# Reshaping an antibody against a bacterial transcriptional regulator

The target, a bacterial transcriptional regulator: MVLTFPIPYSRSSMTTQFVTLEINLQESPAQLLQAIETGLRLSGEPLRWAITDVDLSRQKAIVEAIVIS

The starting antibody Fv: VH: EVQLVESGGGLVQPGGSLRLSCVASGLTVRRHAMSWVRQAPGKGLEWVSAILAGFDDTYYSDSVKGRFTISRDSSMNTLYLQMDSLRVEDTAVYFCARARYGQARPGNPSGNYFDYWGQGTLVTVSS VL: QSVVTQPPSVSAAPGQKVTISCSGGSFNIGGNGVSWYQQLPGTAPKLLIYDSNQRPSGIPDRFSGSKSGTSATLDITGLQTGDEADYYCGTEEGSGISVVFGGGTKLTVL

Predicted starting complex, target first:
């Protein structure tokens, strides 16, 4: 089964941005995913993202993303 | 040019209801995280509520949770705050603001901030 | 009382420098970016500084911010009478959705 979420985009009002976020590490992968999505949606609508680094000494995940705003 | 214009404030009795509106131009409300921030007369700023970009995931301060509802109408490009069970301590100027999250930089943590603000609308809750 | 504190007032003469402090703890200011807002009398807040030391377009460079440990500062140099306003710092609380503001600092230009 494919789960889809239709997000209508208008090219005339669309601005894409590359963003890099630091997200506090969480107790579980599910909580970390939720924290990442929350941080990204404060910047805009995410098209795609990845965790590109983890700083264990500061307890941060580094997330690179493309967002629409 | 981005503009946010609040309306719907007024005088209401305790226990009453009001709906605030924030009409946006120069940005698409659905594509941005939006917040309500209030300021009681002679007091500081207090975050009230937020709605995230895209899906309608909503968040509330403990002081208003269960009584206030943030929403938006993409076709009207308008953010709303439905305020129910109003109390005297809800008396404030209510601002609509766009929320952003800053970029990660070496040695410089980022965070949530508000880059565009409306002029505010006054809500007075009084007997 | 805000968990993030600011002095209630500061003052200085035109042309001088003022420093406004914003003090908190490890889990708000210590770990997160700080924003600063100017509120002129009878107006909405206006963003001056984000991410502790970043200035949005249109804000003159006589406004600058910094952070060290659990304390942040806003510096205003070349003070003008038009800078007379209330100044608020803001930072994340908890999950990054909510923002806690300092209690505000009234700047008087004498």
């Amino acid at each position: 089964m494919v789960l889809t979420f239709p997000i209508p985009y208008s090219r005339s009002s669309m601005t894409t941005q590359f963003v890099t976020l630091e997200i506090n590490l969480q107790e579980s992968p599910a909580q970390l995913l939720q924290a990442i999505e929350t941080g990204l949606r404060l910047s805009g609508e995410p098209l795609r993202w990845a965790i590109t680094d983890v700083d264990l000494s500061r307890q941060k995940a580094i997330v690179e993303a493309i967002v629409i705003s | 040019e981005v503009q946010l214009v609040e309306s719907g404030g007024g005088l209401v009795q305790p226990g009453g209801s009001l709906r605030l509106s924030c009409v946006a131009s120069g940005l698409t409300v659905r594509r941005h995280a939006m917040s309500w921030v209030r300021q009681a007369p002679g007091k500081g700023l207090e975050w009230v509520s937020a709605i995230l970009a895209g899906f309608d995931d909503t968040y509330y301060s403990d002081s208003v949770k269960g009584r206030f509802t943030i929403s938006r109408d993409s076709s009207m490009n308008t953010l709303y705050l439905q305020m129910d069970s109003l109390r005297v301590e809800d008396t404030a100027v209510y601002f609509c603001a766009r929320a952003r999250y800053g970029q990660a930089r070496p040695g410089n943590p980022s965070g949530n901030y508000f880059d565009y603000w409306g002029q505010g609308t006054l809500v007075t809750v009084s007997s | 009382q805000s968990v993030v504190t600011q002095p209630p007032s500061v003052s200085a003469a035109p042309g001088q420098k003022v420093t406004i402090s914003c003090s908190g703890g490890s889990f708000n200011i210590g770990g997160n970016g700080v924003s600063w807002y100017q509120q002129l009398p009878g107006t909405a807040p206006k963003l001056l500084i984000y991410d502790s030391n970043q200035r949005p377009s249109g804000i003159p460079d006589r406004f600058s911010g910094s952070k060290s440990g659990t304390s942040a500062t806003l510096d205003i140099t070349g003070l003008q009478t038009g800078d007379e306003a209330d100044y608020y710092c803001g930072t994340e609380e908890g999950s990054g959705i909510s923002v806690v503001f300092g209690g505000g600092t009234k700047l008087t230009v004498l």

The target site included a helix carrying T38, R41 and L42, a strand running from F18 to N24, and nearby R58 and K60. Heavy-chain CDR-H2 initially lay against the helix, while CDR-H3 reached the strand.

Numbering is sequential along each chain. Each trial was compared with the parent sequence, the best design up to that point. All structures and binding effects here were computed, and only experiments could confirm them.

## Trial 1

Heavy-chain L52P and F55Q, with light-chain E92Q, raised computed binding sharply. P52 kept the packing on target R41 but gave up T38 and L42. Q55 also packed on R41 and added a hydrogen bond to target E37, suggesting that an amide suited this charged patch. Light-chain position 92 made no lasting contact before or after. The three changes shared the credit and entered the parent sequence.

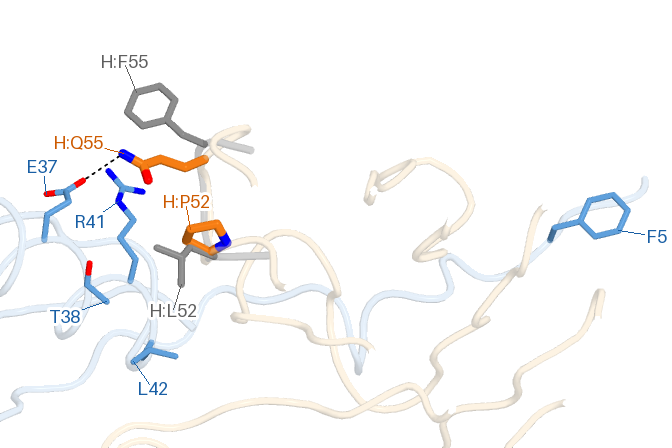
Heavy-chain L52P and F55Q near target E37, T38, R41 and L42, with old side chains gray, new ones orange and target residues blue. In every panel, a dashed line is a polar contact in that particular model; some don't hold up in repeat predictions, and the text doesn't count them.

## Trial 2

With heavy-chain R31P and A104S, computed binding was essentially unchanged. P31 still rested on target M14, I68 and S69 but lost the salt bridge to E45. S104 kept its backbone hydrogen bond to target T20 and traded packing on L21 for a hydrogen bond to E22. Gains and losses may have cancelled, and the parent sequence stayed.

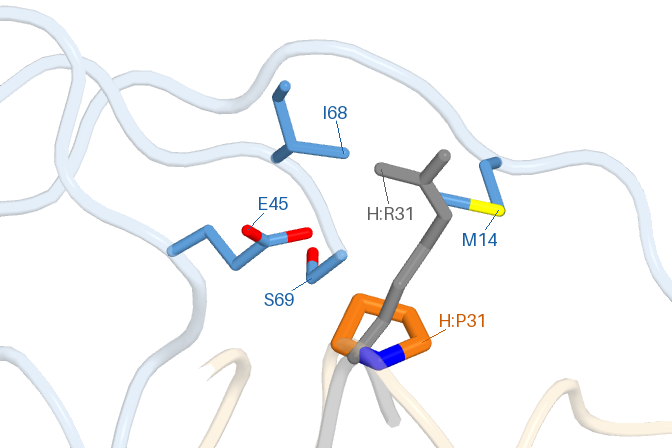
Heavy-chain R31P beside target M14, E45, I68 and S69.

## Trial 3

Heavy-chain A53P and light-chain S95D sent computed binding far down, and the complex could not be modelled reliably. A53 had made backbone hydrogen bonds to target R41, and proline has no backbone NH to donate. S95 had hydrogen-bonded to target N24 and Q26, where a new charge may have fitted poorly. Neither change was kept.

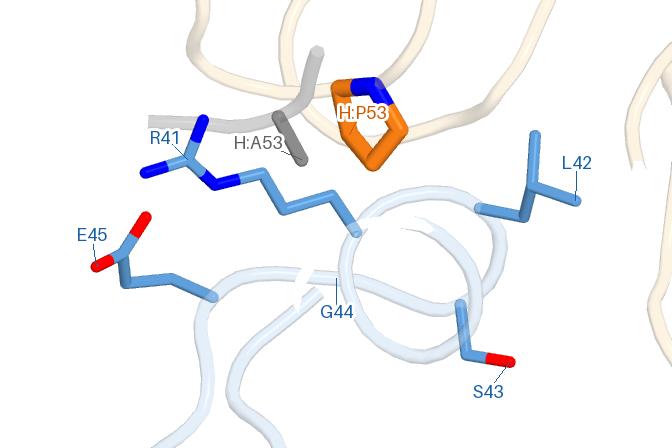
Heavy-chain A53P near target R41 through E45.

## Trial 4

The modelled interface deteriorated greatly with heavy-chain Q55F and light-chain N32L. F55 still packed on target R41 but lost the hydrogen bond to E37, while L32 lost the one to target N24. Heavy-chain G54 also let go of R41. The rejected pair suggested a preference for amides over hydrophobic groups at one or both positions.

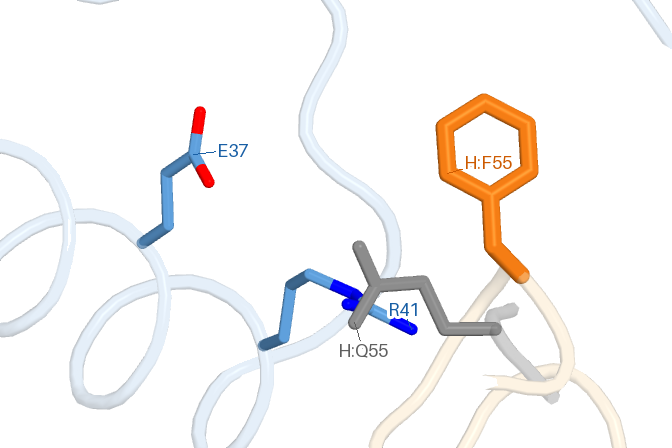
Heavy-chain Q55F beside target E37 and R41.

## Trial 5

Heavy-chain G54L and Y59N caused a large fall in computed binding and left the binding pose uncertain. G54 had offered a backbone hydrogen bond to target R41, whereas Y59 had only grazed target Q34. Leucine may have distorted a turn that relied on glycine. The pair was discarded.

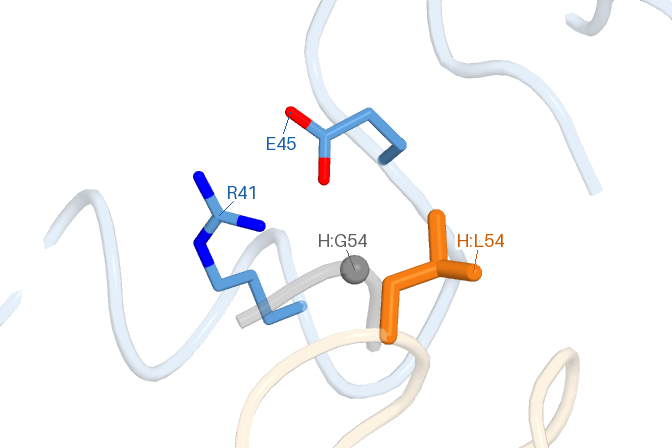
Heavy-chain G54L near target R41 and E45.

## Trial 6

Computed binding went down steeply with heavy-chain R31M and N112Y, and no dependable pose emerged. Methionine could not form R31's salt bridge to target E45, but trial 2 had tolerated that loss. Suspicion therefore fell more on tyrosine, perhaps too large for the space where N112 met target L42. Both were dropped.

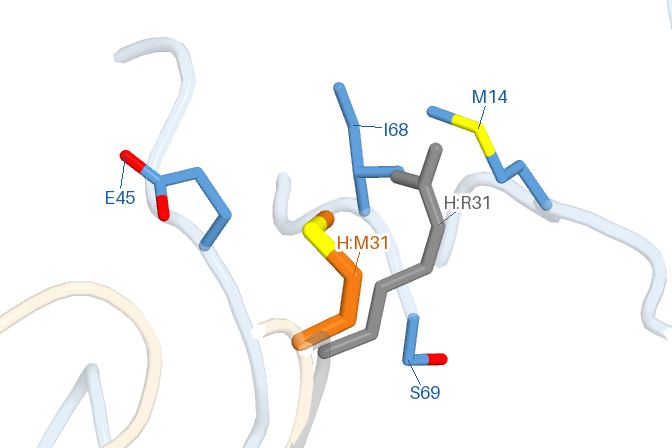
Heavy-chain R31M near target M14, E45, I68 and S69.

## Trial 7

Heavy-chain G107A and S110A, with light-chain G31W, made the modelled interface far worse and its arrangement unclear. G107 and S110 had only brushed target R58 and E22, respectively. Light-chain G31 had hydrogen-bonded through its backbone to target K60, and tryptophan may have crowded this close approach. None was carried forward.

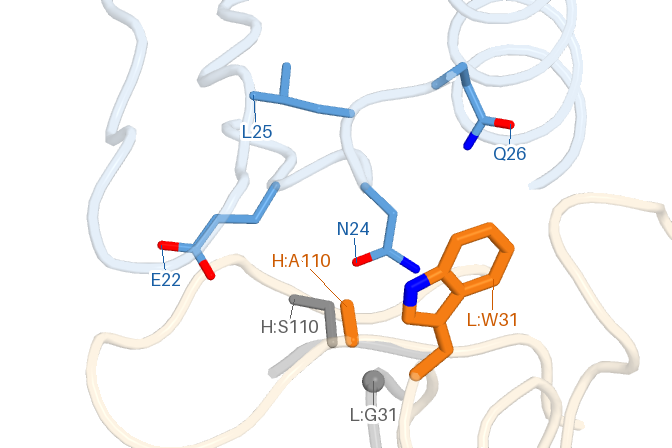
Light-chain G31W and heavy-chain S110A near target E22, N24, L25 and Q26.

## Trial 8

After heavy-chain R100F and S110T, computed binding dropped sharply, with no trustworthy pose. R100 had scarcely reached target L42, and S110 was equally marginal at target E22. These contacts did not explain the loss, and the parent sequence stood.

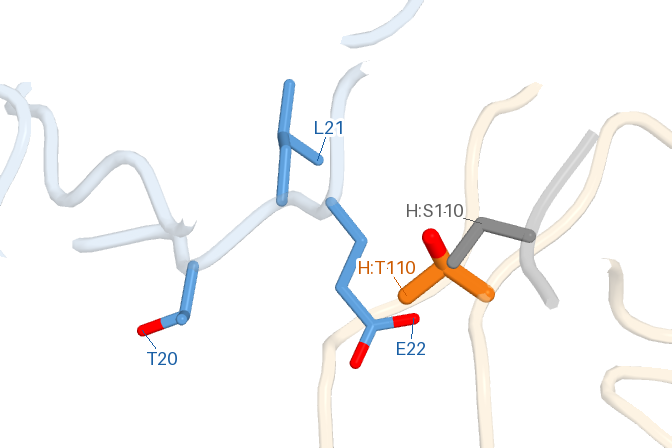
Heavy-chain S110T near target T20, L21 and E22.

## Trial 9

Heavy-chain R30K and A33S lowered computed binding. K30 kept its charge but lost the salt bridge to target E45. S33 stayed on target L42 and gained a hydrogen bond to the R41 backbone, yet heavy-chain A53 and G54 lost backbone bonds to R41. The new hydroxyl may have competed with the existing network. Neither change was retained.

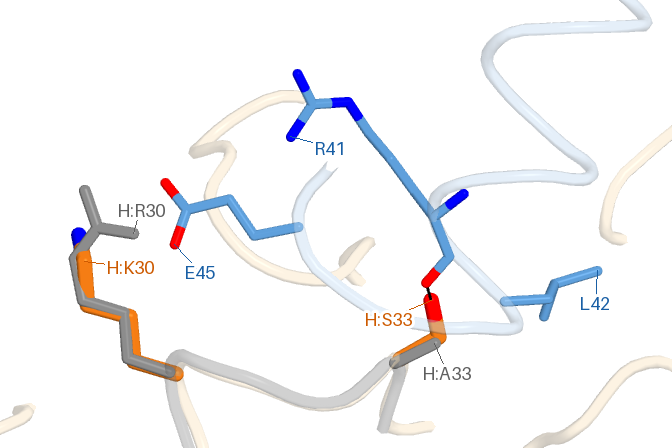
Heavy-chain A33S and R30K near target R41, L42 and E45.

## Trial 10

The modelled interface deteriorated severely with heavy-chain P52A, Q103G and N112Y, and the antibody could not be placed with confidence. P52 had packed on target R41, while Q103 had lain against target V19 and hydrogen-bonded to the T20 backbone. Shortening them probably weakened both anchors, and tyrosine again may have crowded target L42. All three were rejected.

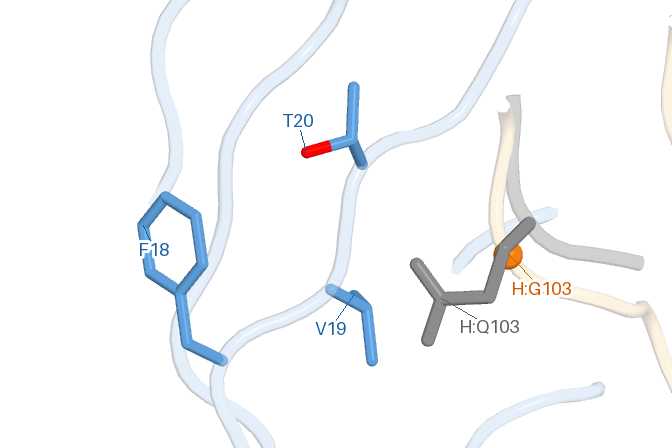
Heavy-chain Q103G beside target F18, V19 and T20.

## Trial 11

With heavy-chain A99I and N112S, computed binding went up. Position 99 remained at the fringe of target L42, and S112 touched L42 less than asparagine had. Elsewhere, hydrogen bonds formed from heavy-chain Y59 to target T38 and light-chain N32 to target K60, while heavy-chain R31 lost target E45 and Q55 lost E37. The benefit may have come indirectly, through a reseated CDR-H3. Both changes joined the parent sequence.

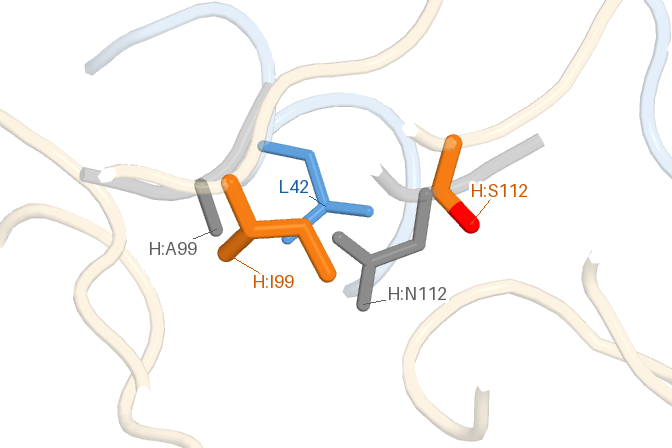
Heavy-chain N112S and A99I near target L42.

## Trial 12

Heavy-chain A104F and P109W improved the modelled interface. F104 preserved the backbone bond to target T20 and packing on T20, L21 and E22, and extended to I62. W109 lay against target R58 and K60, where proline had made little contact; aromatic rings can suit the long, positively charged side chains of arginine and lysine. Heavy-chain N108 and S110 also gained hydrogen bonds to target R58 and E22, respectively. The pair was carried forward.

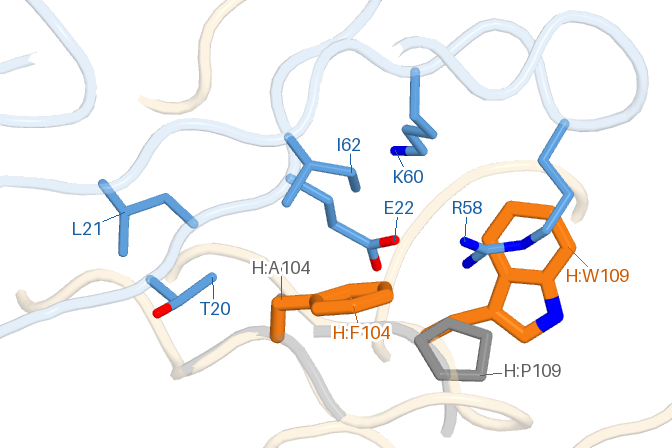
Heavy-chain A104F and P109W against target T20, L21, E22, R58, K60 and I62.

## Trial 13

Computed binding went down with heavy-chain G54F and W109G. F54 packed on target G44 and E45 but gave up the backbone bond to R41. G109 lost the packing on target R58 and K60, and the neighbouring heavy-chain N108 and S110 lost hydrogen bonds. The new packing apparently could not compensate, so the parent sequence remained.

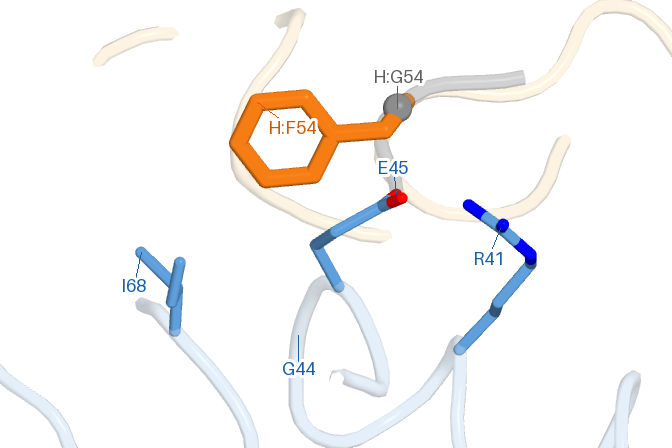
Heavy-chain G54F near target R41, G44, E45 and I68.

## Trial 14

Heavy-chain G102I and N108G, with light-chain I97V, cut computed binding greatly. Position 102 stayed marginal to target T20 and L21, G108 lost the backbone bond to target R58, and light-chain V97 shifted from target T38 to L42. Heavy-chain W109 also came away from target R58 and K60, suggesting that moving glycines had reshaped CDR-H3. The changes were discarded.

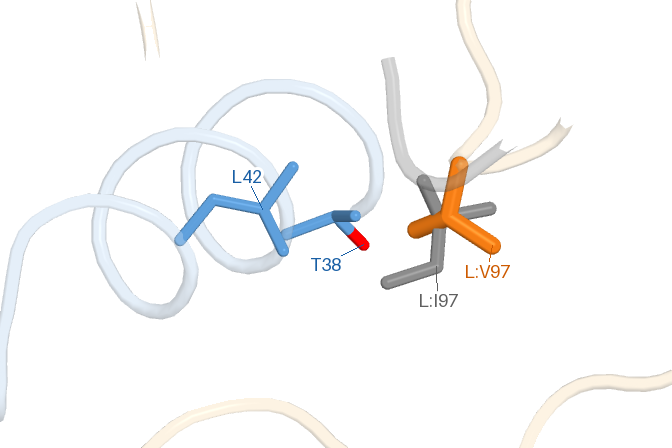
Light-chain I97V beside target T38 and L42.

## Trial 15

Heavy-chain Y101W and F104Y left computed binding about level. Like tyrosine, W101 packed on target L21, I23, G39 and L42 and hydrogen-bonded to the E22 backbone. Y104 reproduced the contacts of phenylalanine. Both sites seemed to accept another aromatic, but the parent sequence was retained.

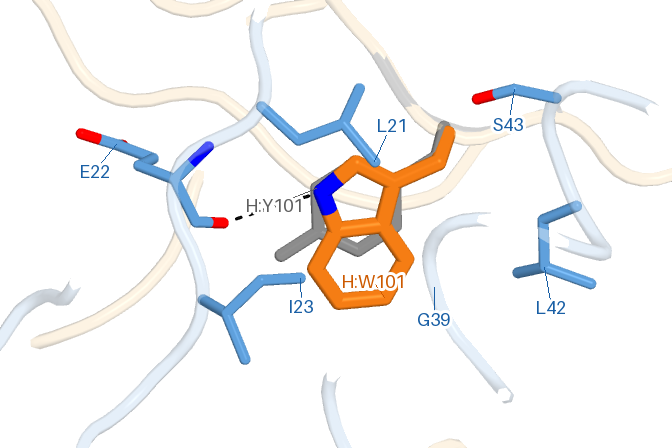
Heavy-chain Y101W among target L21, E22, I23, G39 and L42.

## Trial 16

With heavy-chain R30K and N108E and light-chain N32R, the modelled interface deteriorated greatly. Position 30 had no stable contact either way, and E108 kept the backbone bond to target R58. Light-chain R32 lost the hydrogen bond to target N24 and brought a positive charge near K60, making repulsion a plausible cause. Heavy-chain Y101 also lost packing on target I23 and G39. None was kept.

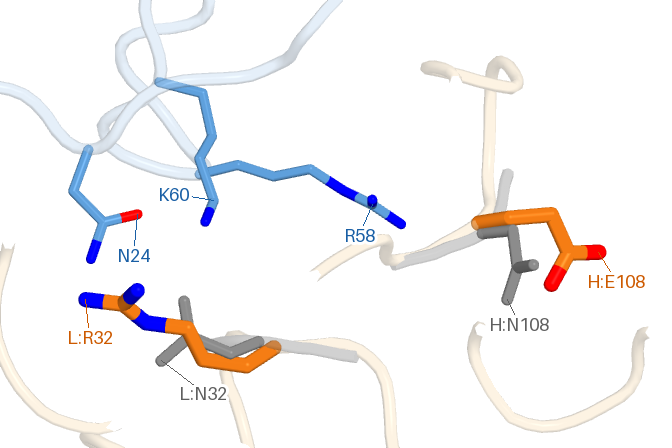
Heavy-chain N108E and light-chain N32R near target N24, R58 and K60.

## The resulting design

The best design came from trial 12 and carried heavy-chain L52P, F55Q, A99I, A104F, P109W and N112S, plus light-chain E92Q. Its interface was modelled confidently, with computed binding far above that of the starting antibody.

Its sequence: VH: EVQLVESGGGLVQPGGSLRLSCVASGLTVRRHAMSWVRQAPGKGLEWVSAIPAGQDDTYYSDSVKGRFTISRDSSMNTLYLQMDSLRVEDTAVYFCARIRYGQFRPGNWSGSYFDYWGQGTLVTVSS VL: QSVVTQPPSVSAAPGQKVTISCSGGSFNIGGNGVSWYQQLPGTAPKLLIYDSNQRPSGIPDRFSGSKSGTSATLDITGLQTGDEADYYCGTQEGSGISVVFGGGTKLTVL

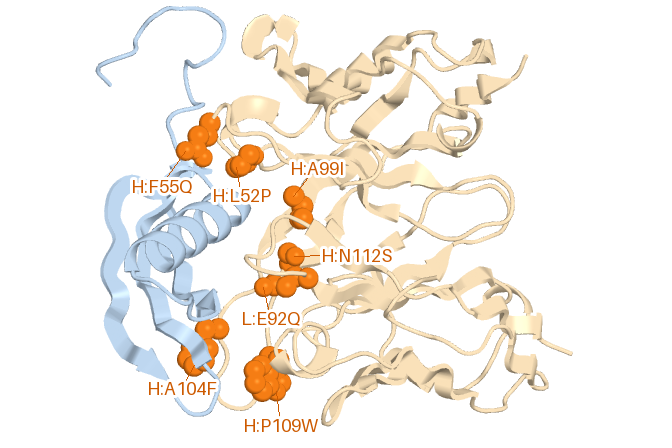
The final complex, with the target pale blue, the antibody pale orange and side chains differing from the start as orange spheres.

## What the predictions favor

At the target helix, the predictions favored heavy-chain P52, A53, G54 and Q55 around R41, combining packing, backbone hydrogen bonds and an amide that ultimately bonded to R41 itself. Small heavy-chain A33 suited target L42.

Along the target strand, they favored aromatics at heavy-chain 101 and 104, Q103 against the T20 backbone, and the S110 hydroxyl at E22. Heavy-chain W109 covered target R58 and K60. Light-chain G31 and N32 supplied hydrogen bonds to target K60 and N24, and light-chain I97 packed on target T38.

Because changes came in groups, the cautions are inferences. The predictions argued against proline at heavy-chain 53, bulk at heavy-chain 54 or 112 or light-chain 31, and hydrophobic or positively charged replacements for light-chain N32. They favored adding aromatic packing while preserving the backbone bonds to target R41 and T20.